# Antibody Fv variants against glutaredoxin

The target is glutaredoxin from Pseudomonadota: MKSVEIYTSPLCGFCHAAKRLLKQKGVEFSEVNVLTNPGRKQEMIQRANGGYTVPQIFIGETHVGGCDELYALEQAGKLDPLLAA

The starting Fv, with heavy (HC) and light (LC) chains each numbered sequentially: VH: EVQLVQSGAEVKKPGASVKVSCKASGYTFTRYAMHWVRQAPGQGLEWIGGILPLLDVAKYRQKFQGRVTMTADTSTSTVYMELSSLRSEDTAVYYCARPAREGSFSSGSGGFDVWGQGTLVTVSS VL: DVQVTQSPSSLSASVGDRVTITCRSSQSLLYPFGGSQLSWYLHKPGKAPQLLIYEASKRASGVPDRFSGSGSGTDFTLTISSLQPEDFATYYCMQSFSIPLTFGQGTKVEIK

This is the structural model for those sequences.
């Protein structure tokens, strides 16, 4: 399984939805809360090529985007292959 | 300069299919979503769907699900929209449009800042 | 699905007038760190739509200062402070909070 990292903030419904799908896949993921880790928001923006909203999701070296993009991969049957190492 | 150039006008009979192309230039094609929006005569703007070429995934408005297919050819920086089982109410000008920011269908995208010139599709018997 | 509703559907105005158009969303468009996910477009017959405002209040590049957007959450306003001859057009709001993206029904601004 590839590494998964998600940038989030508190009270973020899309962040919860994204994490729910990842948990449903049985994937271990690391979560970076950008509100409680202020220096990590700039890190997120750099990795996301300027994207400053949450969530931001990375699977291995692939920047997936946010919740809508993660669910689009799932609906197309492409999320499982991307997660596979 | 960022440009979106669409294929020419089409005339089709009911039941046929149409495939409209949108060739992009002036930016990194795979990093941006591409959306399709139409306007039927006397009607407002209607979102049809969008594609993320980097991830090779598309999302469509429910009413078009099953009739529309969007594809991207990264070697030519071109997005295609194919609409099948055409009806007279599919007569419209079809636009491709690119959001201002990379990597998102929706939130954080910055609105559609670049548009193609439009393609008139006429469906008549 | 998120719905957006514009008001009025049409209006008549003279050059120099201050014009306001409202857009109301069926749910909040506020997105974490992204502001309200609402954009405004100008559309003239025979031309592609033109982006005026994004994230409720940010003016797109090259758009004159007379165009401004305001509001957050569910209620939004496009204001043209002094209407110019080239501003007679149909205006649309669009929400980009979630798929499917949806437009308001449009507001036609006509010469009085």

All structures and binding effects described here are predicted by computation, and none is measured experimentally.

## Trial 1

HC L55T replaces a leucine resting against target V64 and L73, and LC F97Y adds a hydroxyl to a ring contacting target F14. Relative to the starting design, the first incumbent, the pair is computed to be unfavorable. No reliable complex is predicted. Threonine may be too small and polar for the hydrophobic patch, although either edit could be responsible.

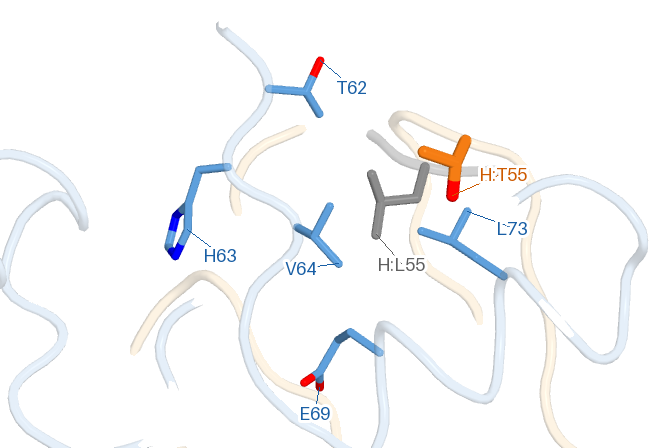
HC L55T is overlaid on the incumbent's pose near target V64 and L73, with the old side chain gray, the new one orange and target residues blue. These views use one predicted model apiece and draw its polar contacts as dashes; the description keeps to bonds found in a majority of the models.

## Trial 2

HC V57P and LC I99V alter residues lying against target L73 and D68, respectively. The variant is less likely to bind, by the model. Its placement is uncertain; proline may distort CDR-H2, and the shorter valine may lose some packing.

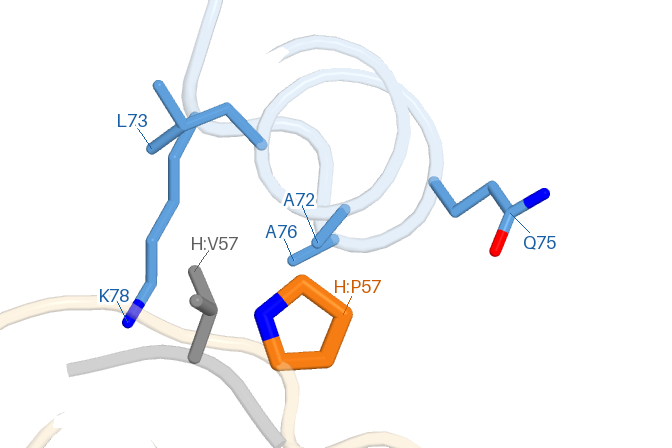
HC V57P is overlaid on the incumbent's pose beside target A72, L73 and K78.

## Trial 3

LC Y31K is combined with LC F97Y. Both original rings contact target F14, and LC Y31 also meets target T53 and V54, hydrogen-bonding to the latter's backbone. The combination is computed to be unfavorable. No dependable binding geometry emerges, plausibly because lysine cannot reproduce tyrosine's broad aromatic surface.

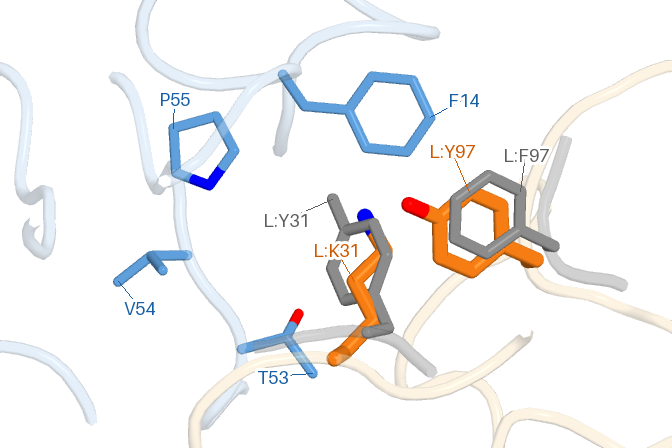
LC Y31K and F97Y are shown with target F14, T53 and V54.

## Trial 4

HC L54I changes a residue that grazes target H63, and LC S98L one at the fringe of target F14 and D68. By the model, binding becomes less likely. The complex is poorly defined, and the faint original contacts do not explain the result.

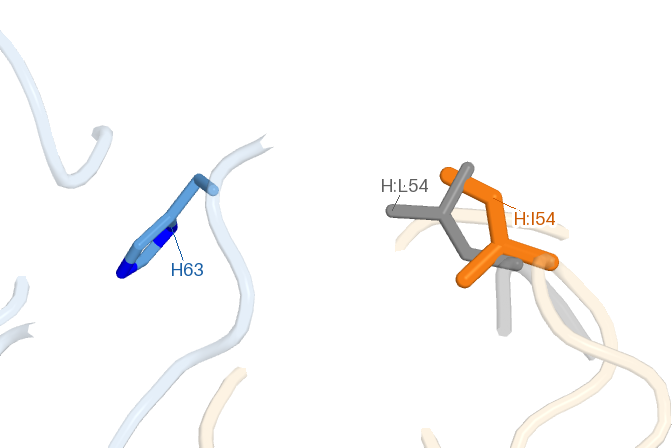
HC L54I is superposed on the incumbent's pose next to target H63.

## Trial 5

HC R101L removes an arginine that lies against and hydrogen-bonds to target Y52, while LC G34T replaces a glycine skimming target Y52 and T53. The edits are computed to be unfavorable. With no trustworthy pose, loss of the hydrogen bond and crowding at the glycine site both remain possible causes.

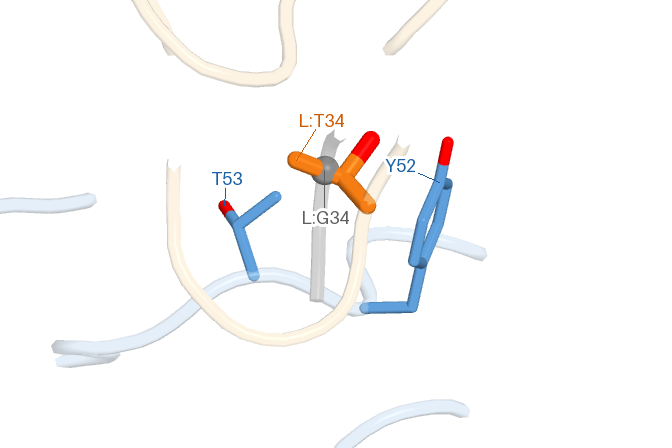
LC G34T is shown beside target Y52 and T53.

## Trial 6

HC V57I enlarges a residue touching target L73. HC F105Q replaces one that engages target E69 through packing and a backbone hydrogen bond. The model rates this variant less likely to bind and cannot place it reliably. The lost ring may help support CDR-H3, but its effect is not isolated.

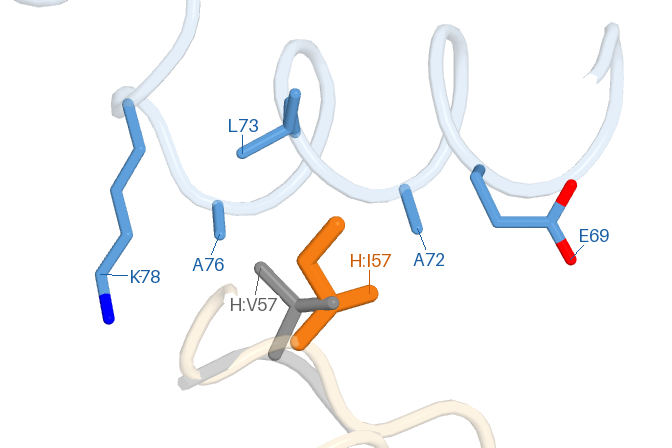
HC V57I is overlaid on the incumbent's pose near target A72, L73 and A76.

## Trial 7

HC G103L substitutes a glycine in marginal contact with target G65 and E69, and LC P32W a proline seated against target C12 and V54. The computed effect is unfavorable. The binding mode is unresolved, perhaps because one or both bulky side chains fit poorly.

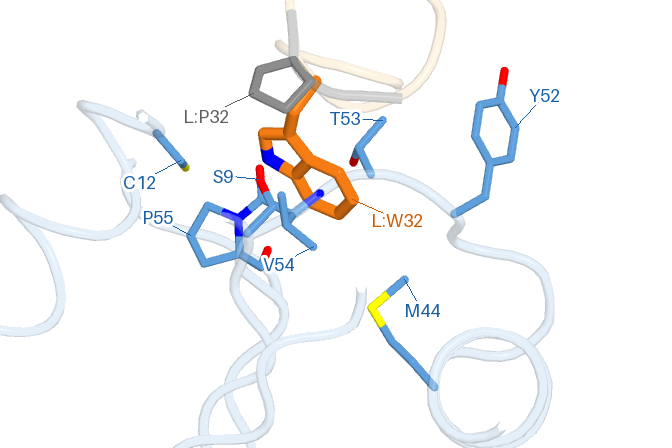
LC P32W is superposed on the incumbent's pose among target C12, Y52 and V54.

## Trial 8

HC R101K changes the arginine bonded to target Y52, and HC S104Y a serine that brushes target E69. Binding is less likely, by the model. No convincing pose results. Lysine keeps the charge but lacks arginine's flat guanidinium group, which may suit the target ring; the added tyrosine could also interfere.

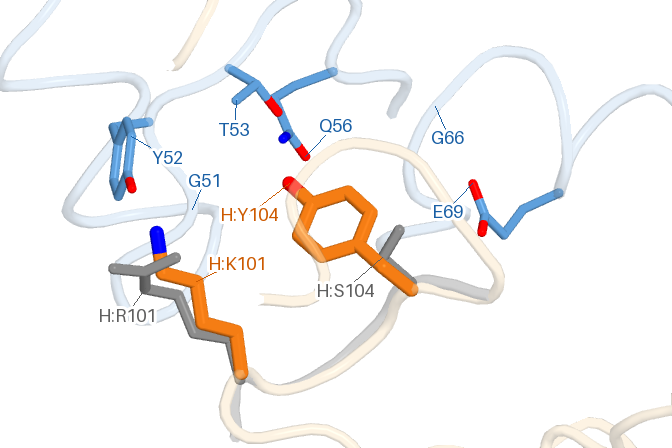
HC S104Y and R101K are overlaid on the incumbent's pose with target Y52, T53 and E69.

## Trial 9

HC L54K replaces the leucine grazing target H63, and LC I99L reshapes the side chain against target D68. The pair is computed to be strongly favorable, and the variant becomes the incumbent. HC K54 hydrogen-bonds to the target H63 backbone and LC L99 retains the D68 contact, while HC L52 loses its packing against target E69. A long hydrogen-bond donor probably suits this strand backbone better than leucine or isoleucine, although both edits may contribute.

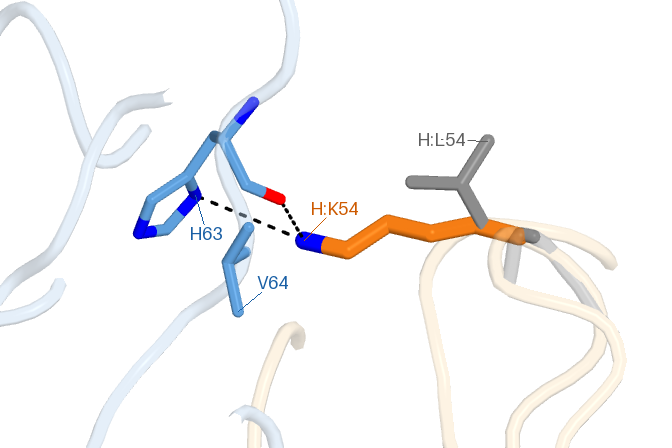
HC L54K is shown with target H63 and V64.

## Trial 10

HC F105D removes the ring against target E69, and LC F33D a ring contacting target S9, V34, K41, Y52 and V54. The variant is far less likely to bind, by the model. Its orientation is uncertain. Lost aromatic packing and repulsion from target E69 are plausible causes.

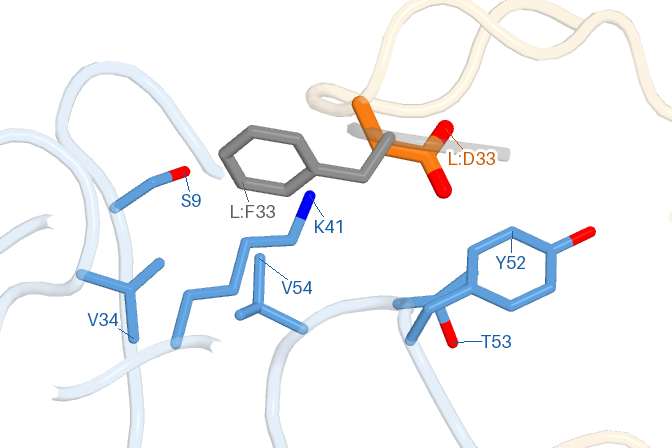
LC F33D is superposed on the incumbent's pose among target S9, V34, K41 and V54.

## Trial 11

HC S104D and F105Q change neighbors that touch target E69, the first lightly and the second closely. Together they are computed to be strongly unfavorable. No reliable arrangement is found, possibly because the loop loses a ring while presenting an acid to an acidic surface.

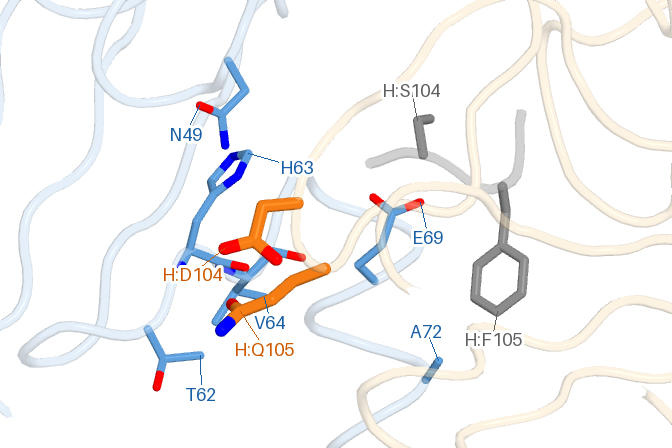
HC F105Q and S104D are overlaid on the incumbent's pose near target V64, E69 and A72.

## Trial 12

HC L55F enlarges the residue against target V64 and L73, while LC P32T replaces the proline against target C12 and V54. The pair is computed to be favorable and is carried forward. HC F55 keeps both contacts, reaches target T62 and makes a backbone hydrogen bond to target K78. LC T32 retains only the V54 contact. HC L52 regains target E69, whereas HC D56 loses its salt bridge to target K78. Fuller coverage of the hydrophobic patch would fit both this result and that of HC L55T, but neither edit is tested alone.

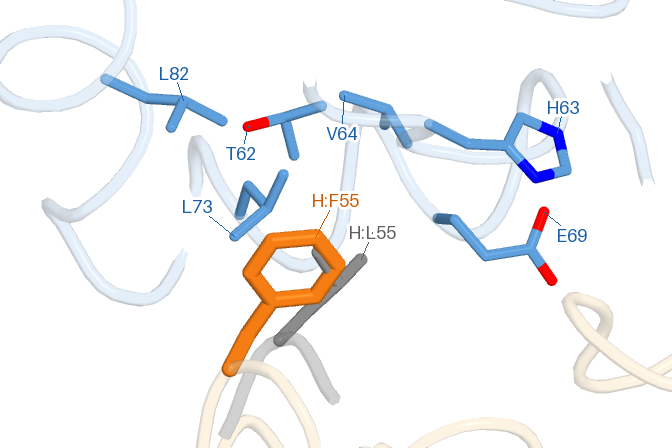
HC L55F is shown with target T62, V64 and L73.

## Trial 13

HC F105N replaces the ring against target E69, and LC G34F the glycine at the edge of target Y52 and T53. By the model, binding is much less likely. The complex cannot be placed with confidence. Both the missing HC ring and crowding in CDR-L1 would be consistent with earlier trials.

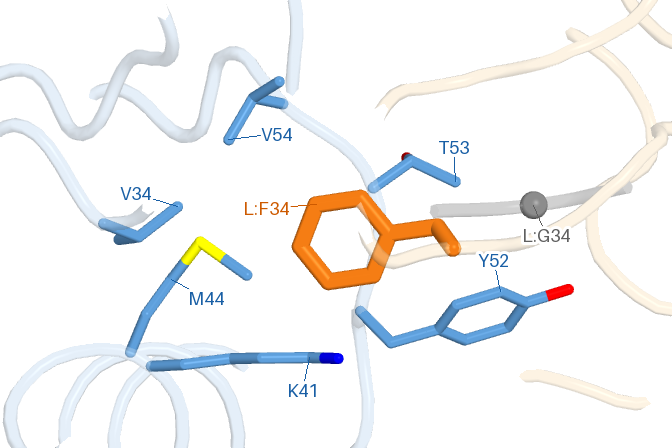
LC G34F is shown near target K41, Y52 and T53.

## Trial 14

HC D56S changes a residue with a backbone hydrogen bond to target K78, and HC G103Q a glycine lightly touching target V64, G65 and E69. The variant is more likely to bind, by the model, and becomes the incumbent. HC S56 preserves the bond. HC Q103 lies against target H63 and V64 and hydrogen-bonds to the V64 backbone, while LC L99 loosens from target D68. Glutamine plausibly helps through a polar contact unavailable to leucine, though the serine may contribute too.

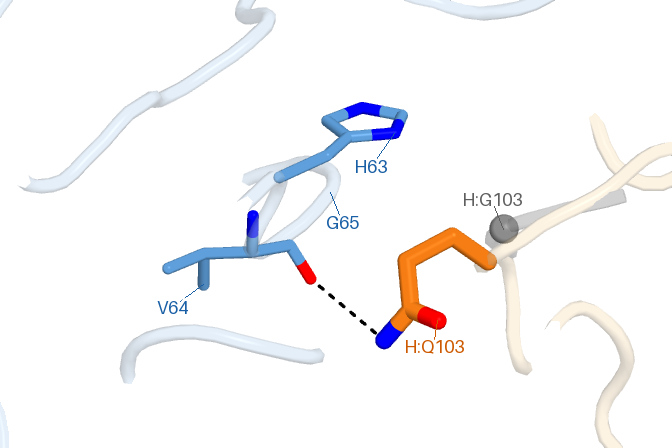
HC G103Q is shown alongside target H63, V64 and G65.

## Trial 15

HC L52R replaces a leucine resting on target E69, and LC L99N one that now only brushes target D68. The pair is computed to be strongly unfavorable. HC R52 forms a salt bridge with target E69 and bonds to the V64 backbone, LC N99 hydrogen-bonds to target D68, and HC V57 gains packing against target L73. However, HC Q103 loses its bond and packing to target V64, and HC K59 its bond to target Q75. Arginine may displace glutamine from the strand, costing more than the new contacts return.

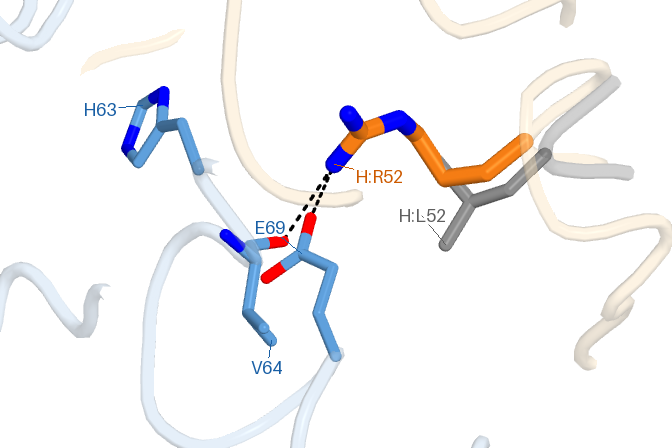
HC L52R is shown with target H63, V64 and E69.

## Trial 16

HC Q103N shortens the residue engaging target H63 and V64, and HC S107E replaces a serine grazing target F14. The model makes this variant far less likely to bind. HC N103 contacts target H63 and bonds to its backbone and side chain, but no longer engages V64. HC E107 sits near target D68, and HC V57 gains contact with target L73. Shorter reach, charge repulsion or both may explain the result.

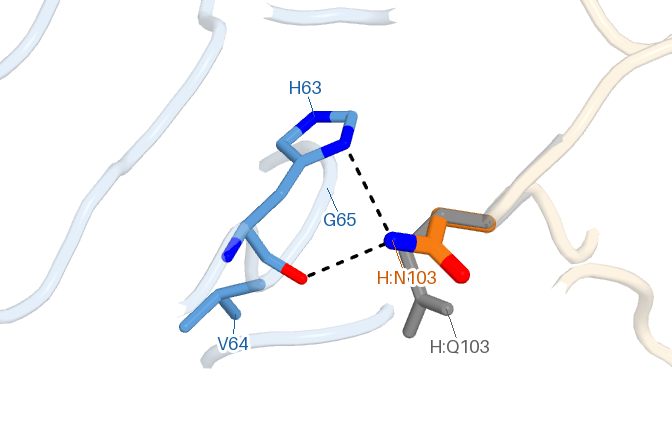
HC Q103N is shown beside target H63, V64 and G65.

## Overall best design and target preferences

The best design comes from trial 14 and carries HC L54K, L55F, D56S and G103Q with LC P32T and I99L. By the model, it is far more likely to bind than the start, and its interface is confidently predicted.

Its sequence is: VH: EVQLVQSGAEVKKPGASVKVSCKASGYTFTRYAMHWVRQAPGQGLEWIGGILPKFSVAKYRQKFQGRVTMTADTSTSTVYMELSSLRSEDTAVYYCARPAREQSFSSGSGGFDVWGQGTLVTVSS VL: DVQVTQSPSSLSASVGDRVTITCRSSQSLLYTFGGSQLSWYLHKPGKAPQLLIYEASKRASGVPDRFSGSGSGTDFTLTISSLQPEDFATYYCMQSFSLPLTFGQGTKVEIK

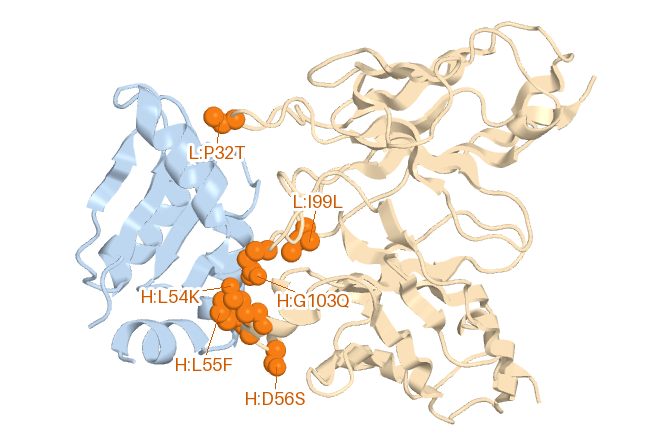
The whole final complex shows the target in pale blue, the binder in pale orange and side chains differing from the start as orange spheres.

Because all edits come in pairs, preferences at single positions are inferences. Along the target strand, the predictions favor long hydrogen-bond donors that reach the backbone: HC K54 at target H63 and HC Q103 at target V64. Nearby, they favor a large hydrophobic ring, HC F55, over target T62, V64 and L73.

They also favor keeping aromatic LC Y31, F33 and F97 around target F14 and V54, HC R101 against target Y52, and nonpolar HC L52 and F105 against target E69. Small side chains appear suitable at HC 56 and LC 32, and glycine at LC 34. The predictions disfavor polar replacements for the interface rings, bulk at LC 32 or 34, added acids near target D68 and E69, and new contacts that displace HC Q103 from target V64.